# Substitutions in a minibinder against succinate dehydrogenase assembly factor 2

The target is succinate dehydrogenase assembly factor 2 from Alphaproteobacteria.

Target sequence: MAEDLSRVQRLKYRAWRRGMRECDLVLGAFADVRLVGMSDAELDAFEALMEAPDDQLWTWILGTVEPDPEFAGPMLDQVIAFGREDLS

Starting binder sequence: QNREELRERFRKFFRFMFKLLVRRYGPGDGEFSDEDYEKLERLAEKYIREAERELEDDEDPDDREEFFEVFKDRFDEFYDDIEEFIRSKQ

Structure prediction before any mutation:
């Protein structure tokens, strides 16, 4: 029983429960697929990304608005790519 | 005008969202039958076609917010139907 799994499970829970259905699905599904393989630094980046407001994050995933530089980076790029493509 | 590109982007995105929703709320592994998945896929396709029809009937140029709102309305209806479907499996 690893402490790493506990953190991953908590972050998955938070990702699925942001409050906006669309963001819950994208971030939650992303977390289910990707978090278990992340380093601590990557998990820190994901946790920081979850501070983004749902209504802005949504526009970045759709590509209708450029991301706020405060949240720009490799982790957001991964989430955006996930939300624009099928898992395959 | 990039109307066709924007429409295709929203269509693909909401189709992806429908797939995620079905996977999210299905019973555990293997509990959704092939028939269950087919029903949900047909329902998702119905909603996508309805959204596309609404956008085709609009003679005004659509902006990004209009495309989003039309698909979001259909997504919210699908979300509610999925929740009801899952409850009916109890």
């Amino acid at each position: 029983m690893a402490e790493d799994l506990s953190r991953v499970q908590r972050l998955k829970y938070r990702a699925w429960r942001r409050g906006m259905r669309e963001c819950d699905l994208v971030l939650g599904a992303f977390a289910d697929v990707r978090l278990v393989g992340m380093s601590d630094a990557e998990l820190d980046a994901f946790e920081a990304l979850m501070e983004a407001p749902d209504d802005q994050l949504w526009t970045w995933i759709l590509g209708t608005v450029e991301p706020d530089p405060e949240f720009a980076g490799p982790m957001l790029d991964q989430v955006i790519a996930f939300g624009r493509e099928d898992l395959s | 005008q990039n109307r066709e590109e924007l429409r295709e982007r929203f269509r693909k995105f909401f189709r992806f969202m429908f797939k995620l929703l079905v996977r999210r709320y299905g019973p555990g592994d293997g509990e959704f039958s092939d028939e269950d998945y087919e029903k949900l896929e047909r329902l998702a396709e119905k909603y996508i076609r309805e959204a596309e029809r609404e956008l085709e009937d609009d003679e005004d140029p659509d902006d990004r917010e209009e495309f989003f709102e039309v698909f979001k309305d259909r997504f919210d209806e699908f979300y509610d139907d999925i929740e009801e479907f899952i409850r009916s499996k109890q």

Every structure, and every gain, loss or tie in binding, is a computational estimate rather than a measurement.

## p.Glu66Val and p.Lys72His

In the binder's third helix, Glu66 has no steady target contact, while Lys72 forms a salt bridge with target Glu22. The predicted effect of these substitutions on binding is favorable, and the variant becomes the current lead. Val66 makes no lasting contact, but His72 hydrogen-bonds to Glu22 and packs against it and target Met20. The ring may usefully combine polarity with packing, although neither substitution is tested alone.

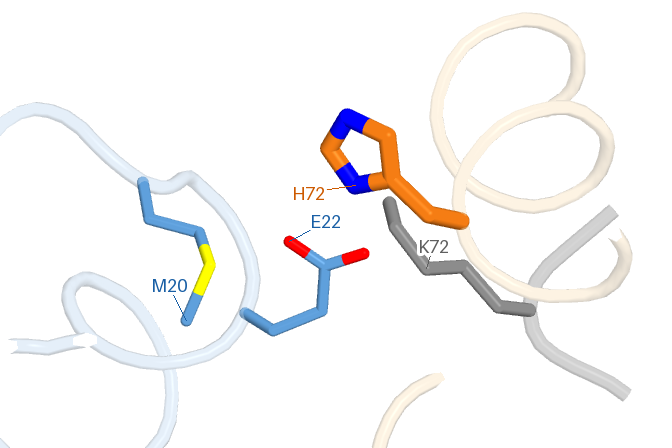
The p.Lys72His site near target Met20 and Glu22, with the old side chain gray, the new one orange and target residues blue. Each close-up shows one of several predicted models, with close polar atoms joined by dashes; the text follows the consensus of the predictions, so the two can differ.

## p.Phe16Thr and p.Phe75Arg

Binder Phe16, in the first helix, lies against target Phe82, Gly83 and Glu85 to Leu87; binder Phe75, in the third, covers target Arg21, Glu22 and Leu25. With both replaced, the binder is expected to bind far less avidly than the current lead. No reliable pose emerges, plausibly because polar side chains displace aromatic packing on both helices.

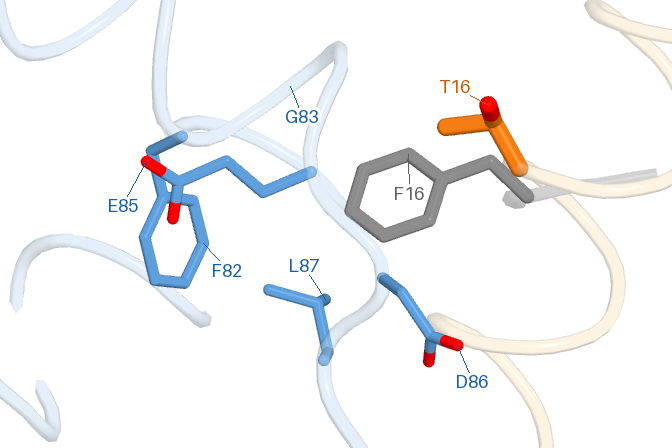
The p.Phe16Thr site with target Phe82, Gly83 and Glu85 to Leu87.

## p.Arg23Gln and p.Asp80Trp

Binder Arg23 makes no lasting target contact, whereas third-helix Asp80 pairs with target Arg21. This variant's modelled interaction roughly matches that of the current lead, which stays. Neither new residue engages the target steadily. The salt bridge appears dispensable, though new hydrogen bonds from binder Arg9 to the target backbone may compensate.

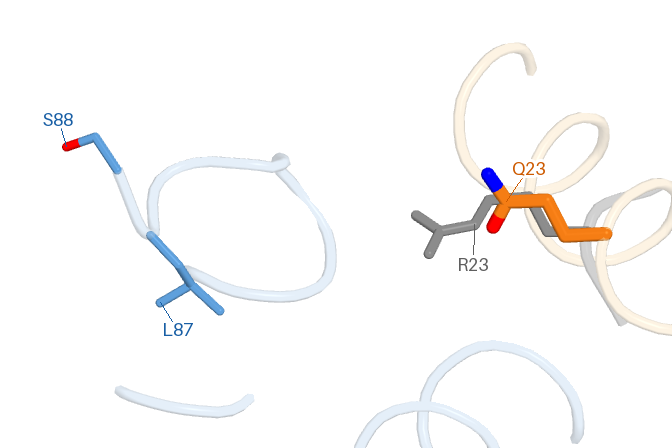
The p.Arg23Gln site with target Leu87 and Ser88.

## p.Arg9Ile and p.Lys12Arg

In the binder's first helix, Arg9 grazes target Leu62, Gly63 and Thr64, and Lys12 has no steady partner. The computed effect on binding is favorable, making this variant the current lead. Ile9 only brushes Leu62, and Arg12 remains unengaged. Binder Phe13 and Lys19 gain packing against target Gly83 and Leu87, respectively, so the benefit may be indirect.

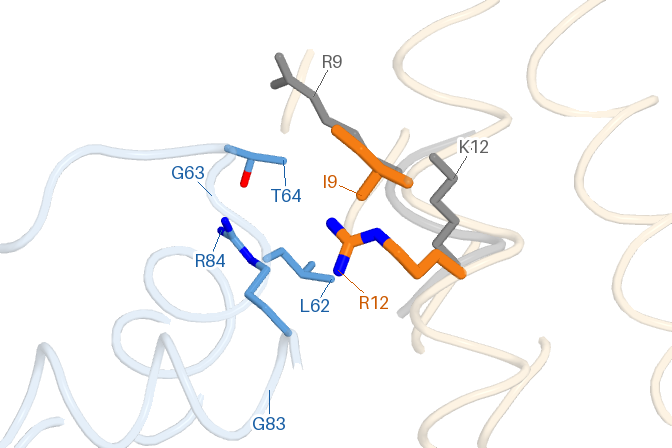
The p.Arg9Ile and p.Lys12Arg sites with target Leu62 to Thr64, Gly83 and Arg84.

## p.Tyr79Arg and p.Asp80Lys

Both third-helix residues face target Arg21, Tyr79 through packing and Asp80 through a salt bridge. With these substitutions, the binder is predicted to bind far less avidly, and the current lead stands. The model finds no dependable pose. Since Asp80 appeared expendable earlier, repulsion from Arg21 or loss of the tyrosine ring is the likelier cause.

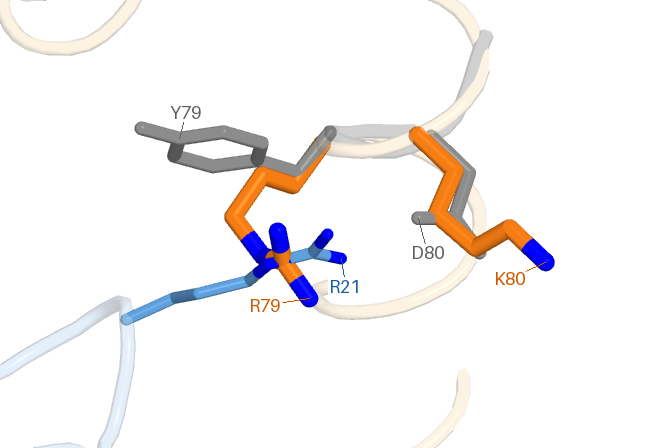
The p.Tyr79Arg and p.Asp80Lys sites beside target Arg21, with the variant laid onto the earlier design's pose.

## p.Phe16Leu, p.Arg64Pro and p.Asp76Asn

Binder Phe16 contacts target Phe82, Gly83 and Leu87. In the binder's third helix, Arg64 hydrogen-bonds to the backbone of target Thr64, and Asp76 forms a salt bridge with target Arg21. The variant's modelled interaction is weaker than the current lead's. Leu16 misses Phe82, Pro64 retains only packing, and Asn76 holds Arg21 by hydrogen bonds. Reduced packing or proline's disturbance of the helix could be responsible.

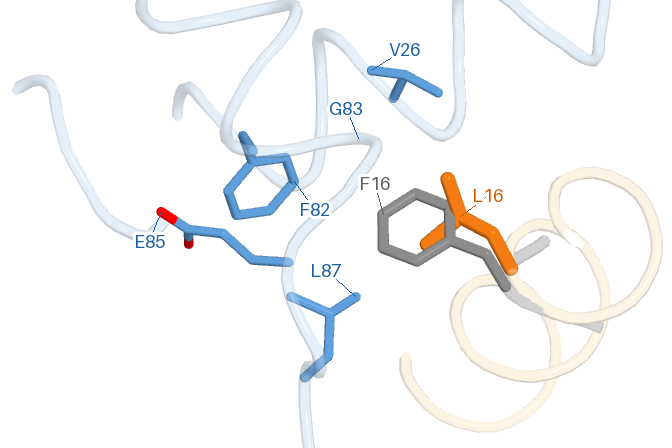
The p.Phe16Leu site with target Val26, Phe82, Gly83, Glu85 and Leu87.

## p.Phe68Thr and p.Phe71Leu

On the binder's third helix, Phe68 rests against target Met20, Asp55, Trp58 and Thr59, and Phe71 against target Glu22 and Trp58. The predicted effect on binding is unfavorable, so neither substitution is kept. Thr68 merely skims target Thr59 and Thr64, while Leu71 shifts to target Leu62. Smaller side chains probably cover Trp58 less well.

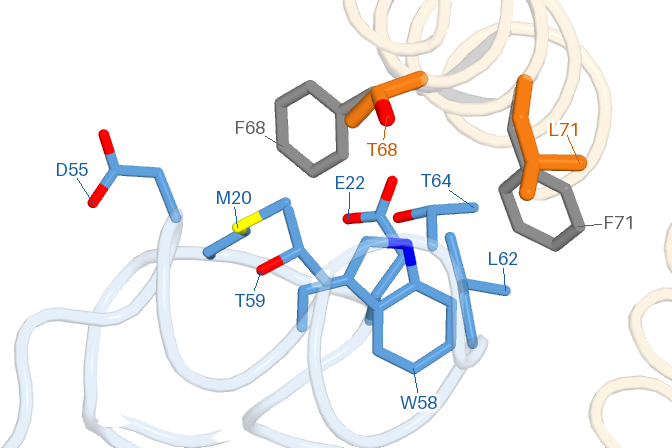
The p.Phe68Thr and p.Phe71Leu sites with target residues including Met20, Glu22, Trp58, Thr59 and Leu62.

## p.Leu20Tyr and p.Tyr79Phe

First-helix Leu20 nestles among target Leu25, Val26, Ala29 and Leu87; binder Tyr79 leans on target Arg21. So altered, the binder is expected to bind far less avidly than the current lead. Tyr20 reaches target Trp16 and hydrogen-bonds to target Asp32 but loses Val26 and Leu87, while Phe79 keeps its packing. Tyrosine may be too bulky for this hydrophobic site, though the missing hydroxyl at 79 could also matter.

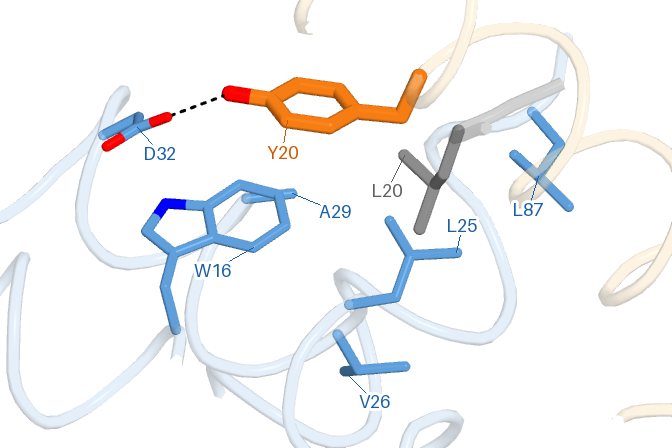
The p.Leu20Tyr site with target Trp16, Leu25, Val26, Ala29, Asp32 and Leu87.

## p.Arg12Trp, p.Phe68Arg and p.Asp76Glu

Binder Arg12 has no steady partner, Phe68 covers the patch around target Trp58, and Asp76 pairs with target Arg21. The computed interaction is weaker than that of the current lead. Trp12 gains packing against target Arg84 and Leu87, but Arg68 retains only target Thr59. Glu76 keeps the salt bridge while approaching the like charge of target Glu22. Lost aromatic packing and repulsion may outweigh the gain.

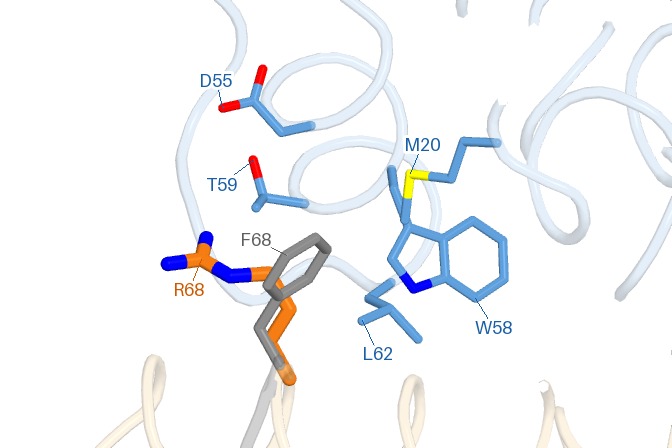
The p.Phe68Arg site with target Met20, Asp55, Trp58, Thr59 and Leu62.

## p.Phe16Val, p.Leu20Ile and p.Glu83Ser

Binder Phe16 and Leu20 pack against target Phe82 and Val26, respectively, and share target Leu87; third-helix Glu83 forms a salt bridge with target Arg21. The predicted effect on binding is unfavorable, and the current lead remains. Val16 makes only glancing contacts, Ile20 loses Val26, and Ser83 has no steady partner. Beta-branched residues may fit these helical sites poorly, but the lost salt bridge offers another explanation.

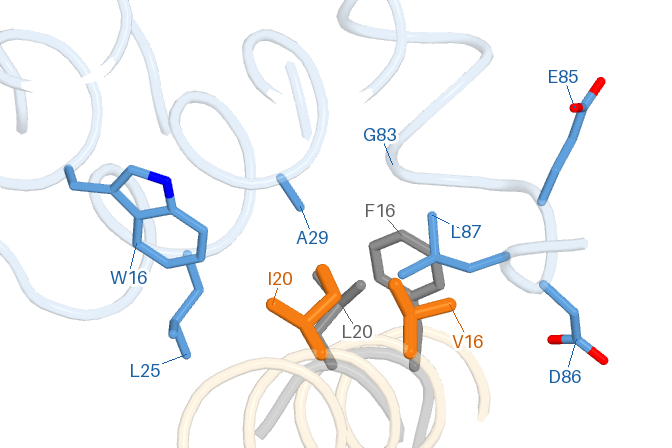
The p.Leu20Ile and p.Phe16Val sites with target residues including Leu25, Ala29, Gly83 and Leu87.

## p.Met17Leu, p.Leu21Ala and p.Asp76Asn

In the binder's first helix, Met17 touches target Glu22, Leu25, Val26 and Trp58, and Leu21 touches Leu25; binder Asp76 pairs with target Arg21. With these substitutions, the binder is predicted to bind far more avidly, and it becomes the current lead.

Leu17 keeps the methionine's contacts except Val26, Ala21 still meets Leu25, and Asn76 hydrogen-bonds to Arg21. Binder Arg12 now packs against target Arg84 and hydrogen-bonds to the backbone there and at Gly83. More compact side chains may seat the helix better, and a neutral amide avoids repelling Glu22. Yet Asn76 also appeared in a variant predicted to be weaker, and no single substitution can be credited.

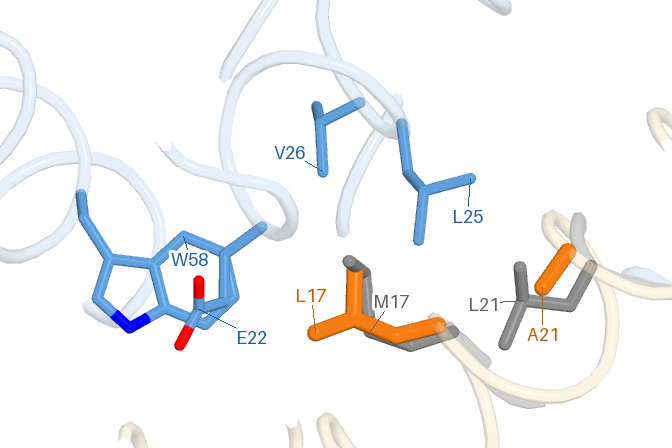
The p.Met17Leu and p.Leu21Ala sites with target Glu22, Leu25, Val26 and Trp58.

## p.Glu59Lys and p.Phe71Gln

Glu59, in a binder loop, has no steady target contact; binder Phe71 lies against target Glu22 and Trp58. The variant's modelled interaction is far weaker than the current lead's. Lys59 stays unengaged, while Gln71 keeps both neighbors and hydrogen-bonds to them. These bonds probably cannot make up for a hydrophobic ring, although the charge reversal may contribute.

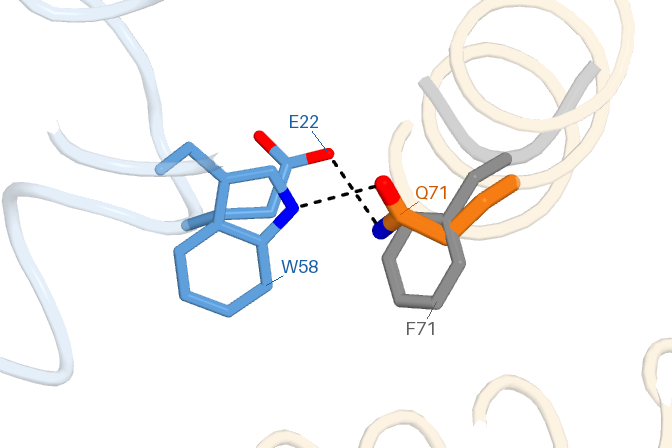
The p.Phe71Gln site with target Glu22 and Trp58.

## p.Leu6Ile and p.Lys19Ser

In the binder's first helix, Leu6 brushes target Thr64 and Lys19 packs against target Leu87. The computed effect on binding is strongly unfavorable, so both substitutions are dropped. Neither new residue holds a contact, and binder Arg12 loses backbone hydrogen bonds to target Gly83 and Glu85. Lysine's long aliphatic stem may help secure the target's C-terminal segment.

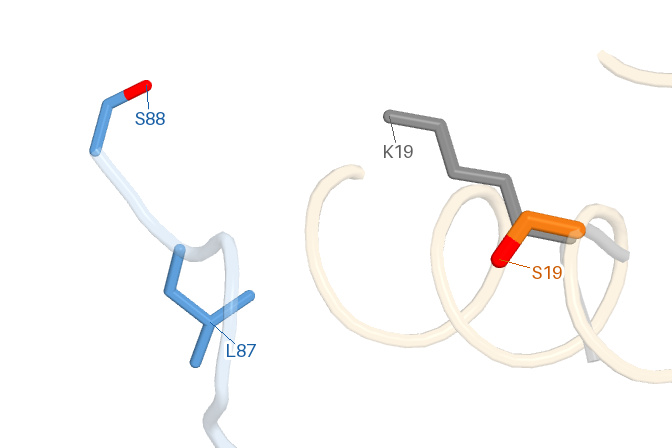
The p.Lys19Ser site with target Leu87 and Ser88.

## p.Gln1Ser and p.Asn76Gln

The binder's N-terminal Gln1 grazes target Gly63 and Thr64, and its Asn76 hydrogen-bonds to target Arg21. The variant is expected to bind about as well as the current lead, which is retained. Ser1 loses contact, while Gln76 bonds to both Arg21 and target Glu22. Either amide seems suited to this mixed-charge site.

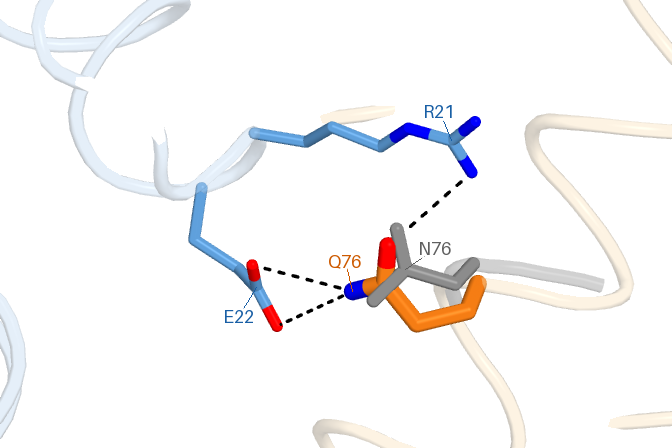
The p.Asn76Gln site with target Arg21 and Glu22.

## p.Phe16Leu, p.Tyr37Leu and p.Phe71Gln

Binder Phe16 contacts target Phe82, Gly83 and Leu87, and binder Phe71 contacts target Glu22 and Trp58; second-helix Tyr37 has no steady target partner. The predicted interaction is far weaker than that of the current lead. Leu16 again misses Phe82, Gln71 trades packing on Trp58 for hydrogen bonds, and Leu37 remains unengaged. Binder Arg12 also releases target Gly83 and Arg84. The missing phenylalanine rings are plausible causes, though an effect on the binder's fold is possible.

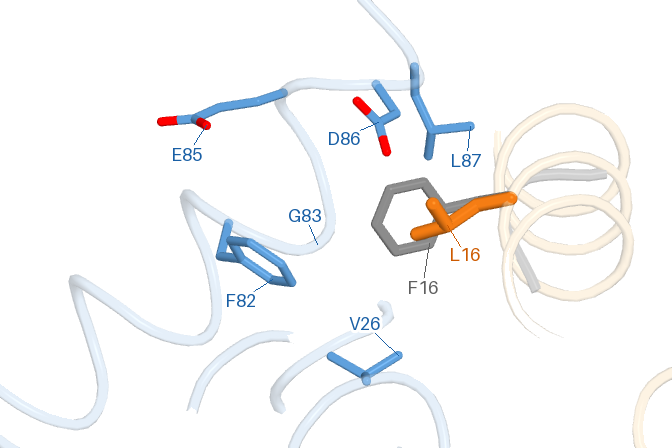
The p.Phe16Leu site with target Val26, Phe82, Gly83 and Glu85 to Leu87.

## p.Ile9Ser and p.Lys19Gln

Binder Ile9 now packs against target Leu62, and binder Lys19 against target Leu87. The modelled effect on binding is strongly unfavorable, leaving the current lead in place. Ser9 loses contact, Gln19 only skims Leu87 and target Ser88, and binder Arg12 loses much of its hold. Shorter polar residues probably serve these leucines poorly.

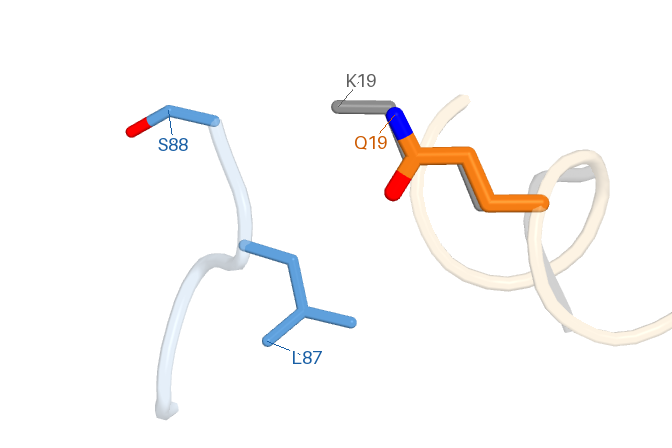
The p.Lys19Gln site with target Leu87 and Ser88.

## The final design and the target's preferences

The best design overall carries p.Arg9Ile, p.Lys12Arg, p.Met17Leu, p.Leu21Ala, p.Glu66Val, p.Lys72His and p.Asp76Asn. It has a confidently modelled interface and is predicted to bind far better than the starting binder.

Final binder sequence: QNREELREIFRRFFRFLFKLAVRRYGPGDGEFSDEDYEKLERLAEKYIREAERELEDDEDPDDREVFFEVFHDRFNEFYDDIEEFIRSKQ

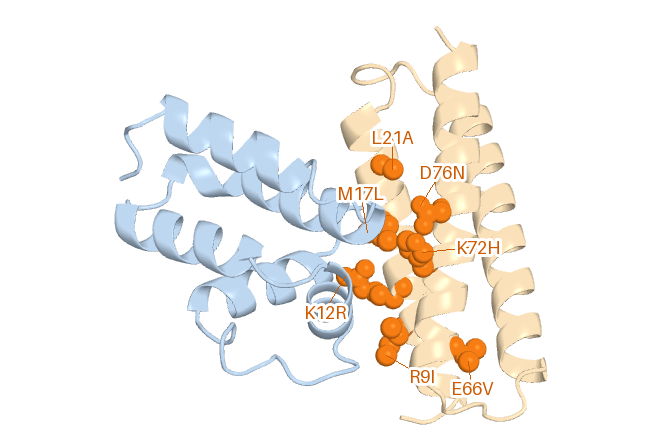
The final complex, with the target pale blue, the binder pale orange and side chains that differ from the start as orange spheres.

The predictions favor hydrophobic packing from the binder's first and third helices. Binder Ile9, Phe13, Phe68 and Phe71 cover the surface around target Trp58 and Leu62, while binder Leu17, Leu20, Ala21 and Phe75 surround target Leu25. The target's C-terminal segment favors an aromatic ring at binder position 16 and long side chains, Arg12 and Lys19, beside it. Target Arg21 and Glu22 suit binder His72, Tyr79 and an amide at 76; the salt bridge from binder Asp80 seems optional.

The predictions disfavor smaller or polar replacements for binder Phe16, Phe68, Phe71 and Phe75, bulky or beta-branched residues at 20, shorter side chains at 19, and positive charge facing target Arg21. Because every variant combines substitutions, these preferences remain inferences, best supported where they recur.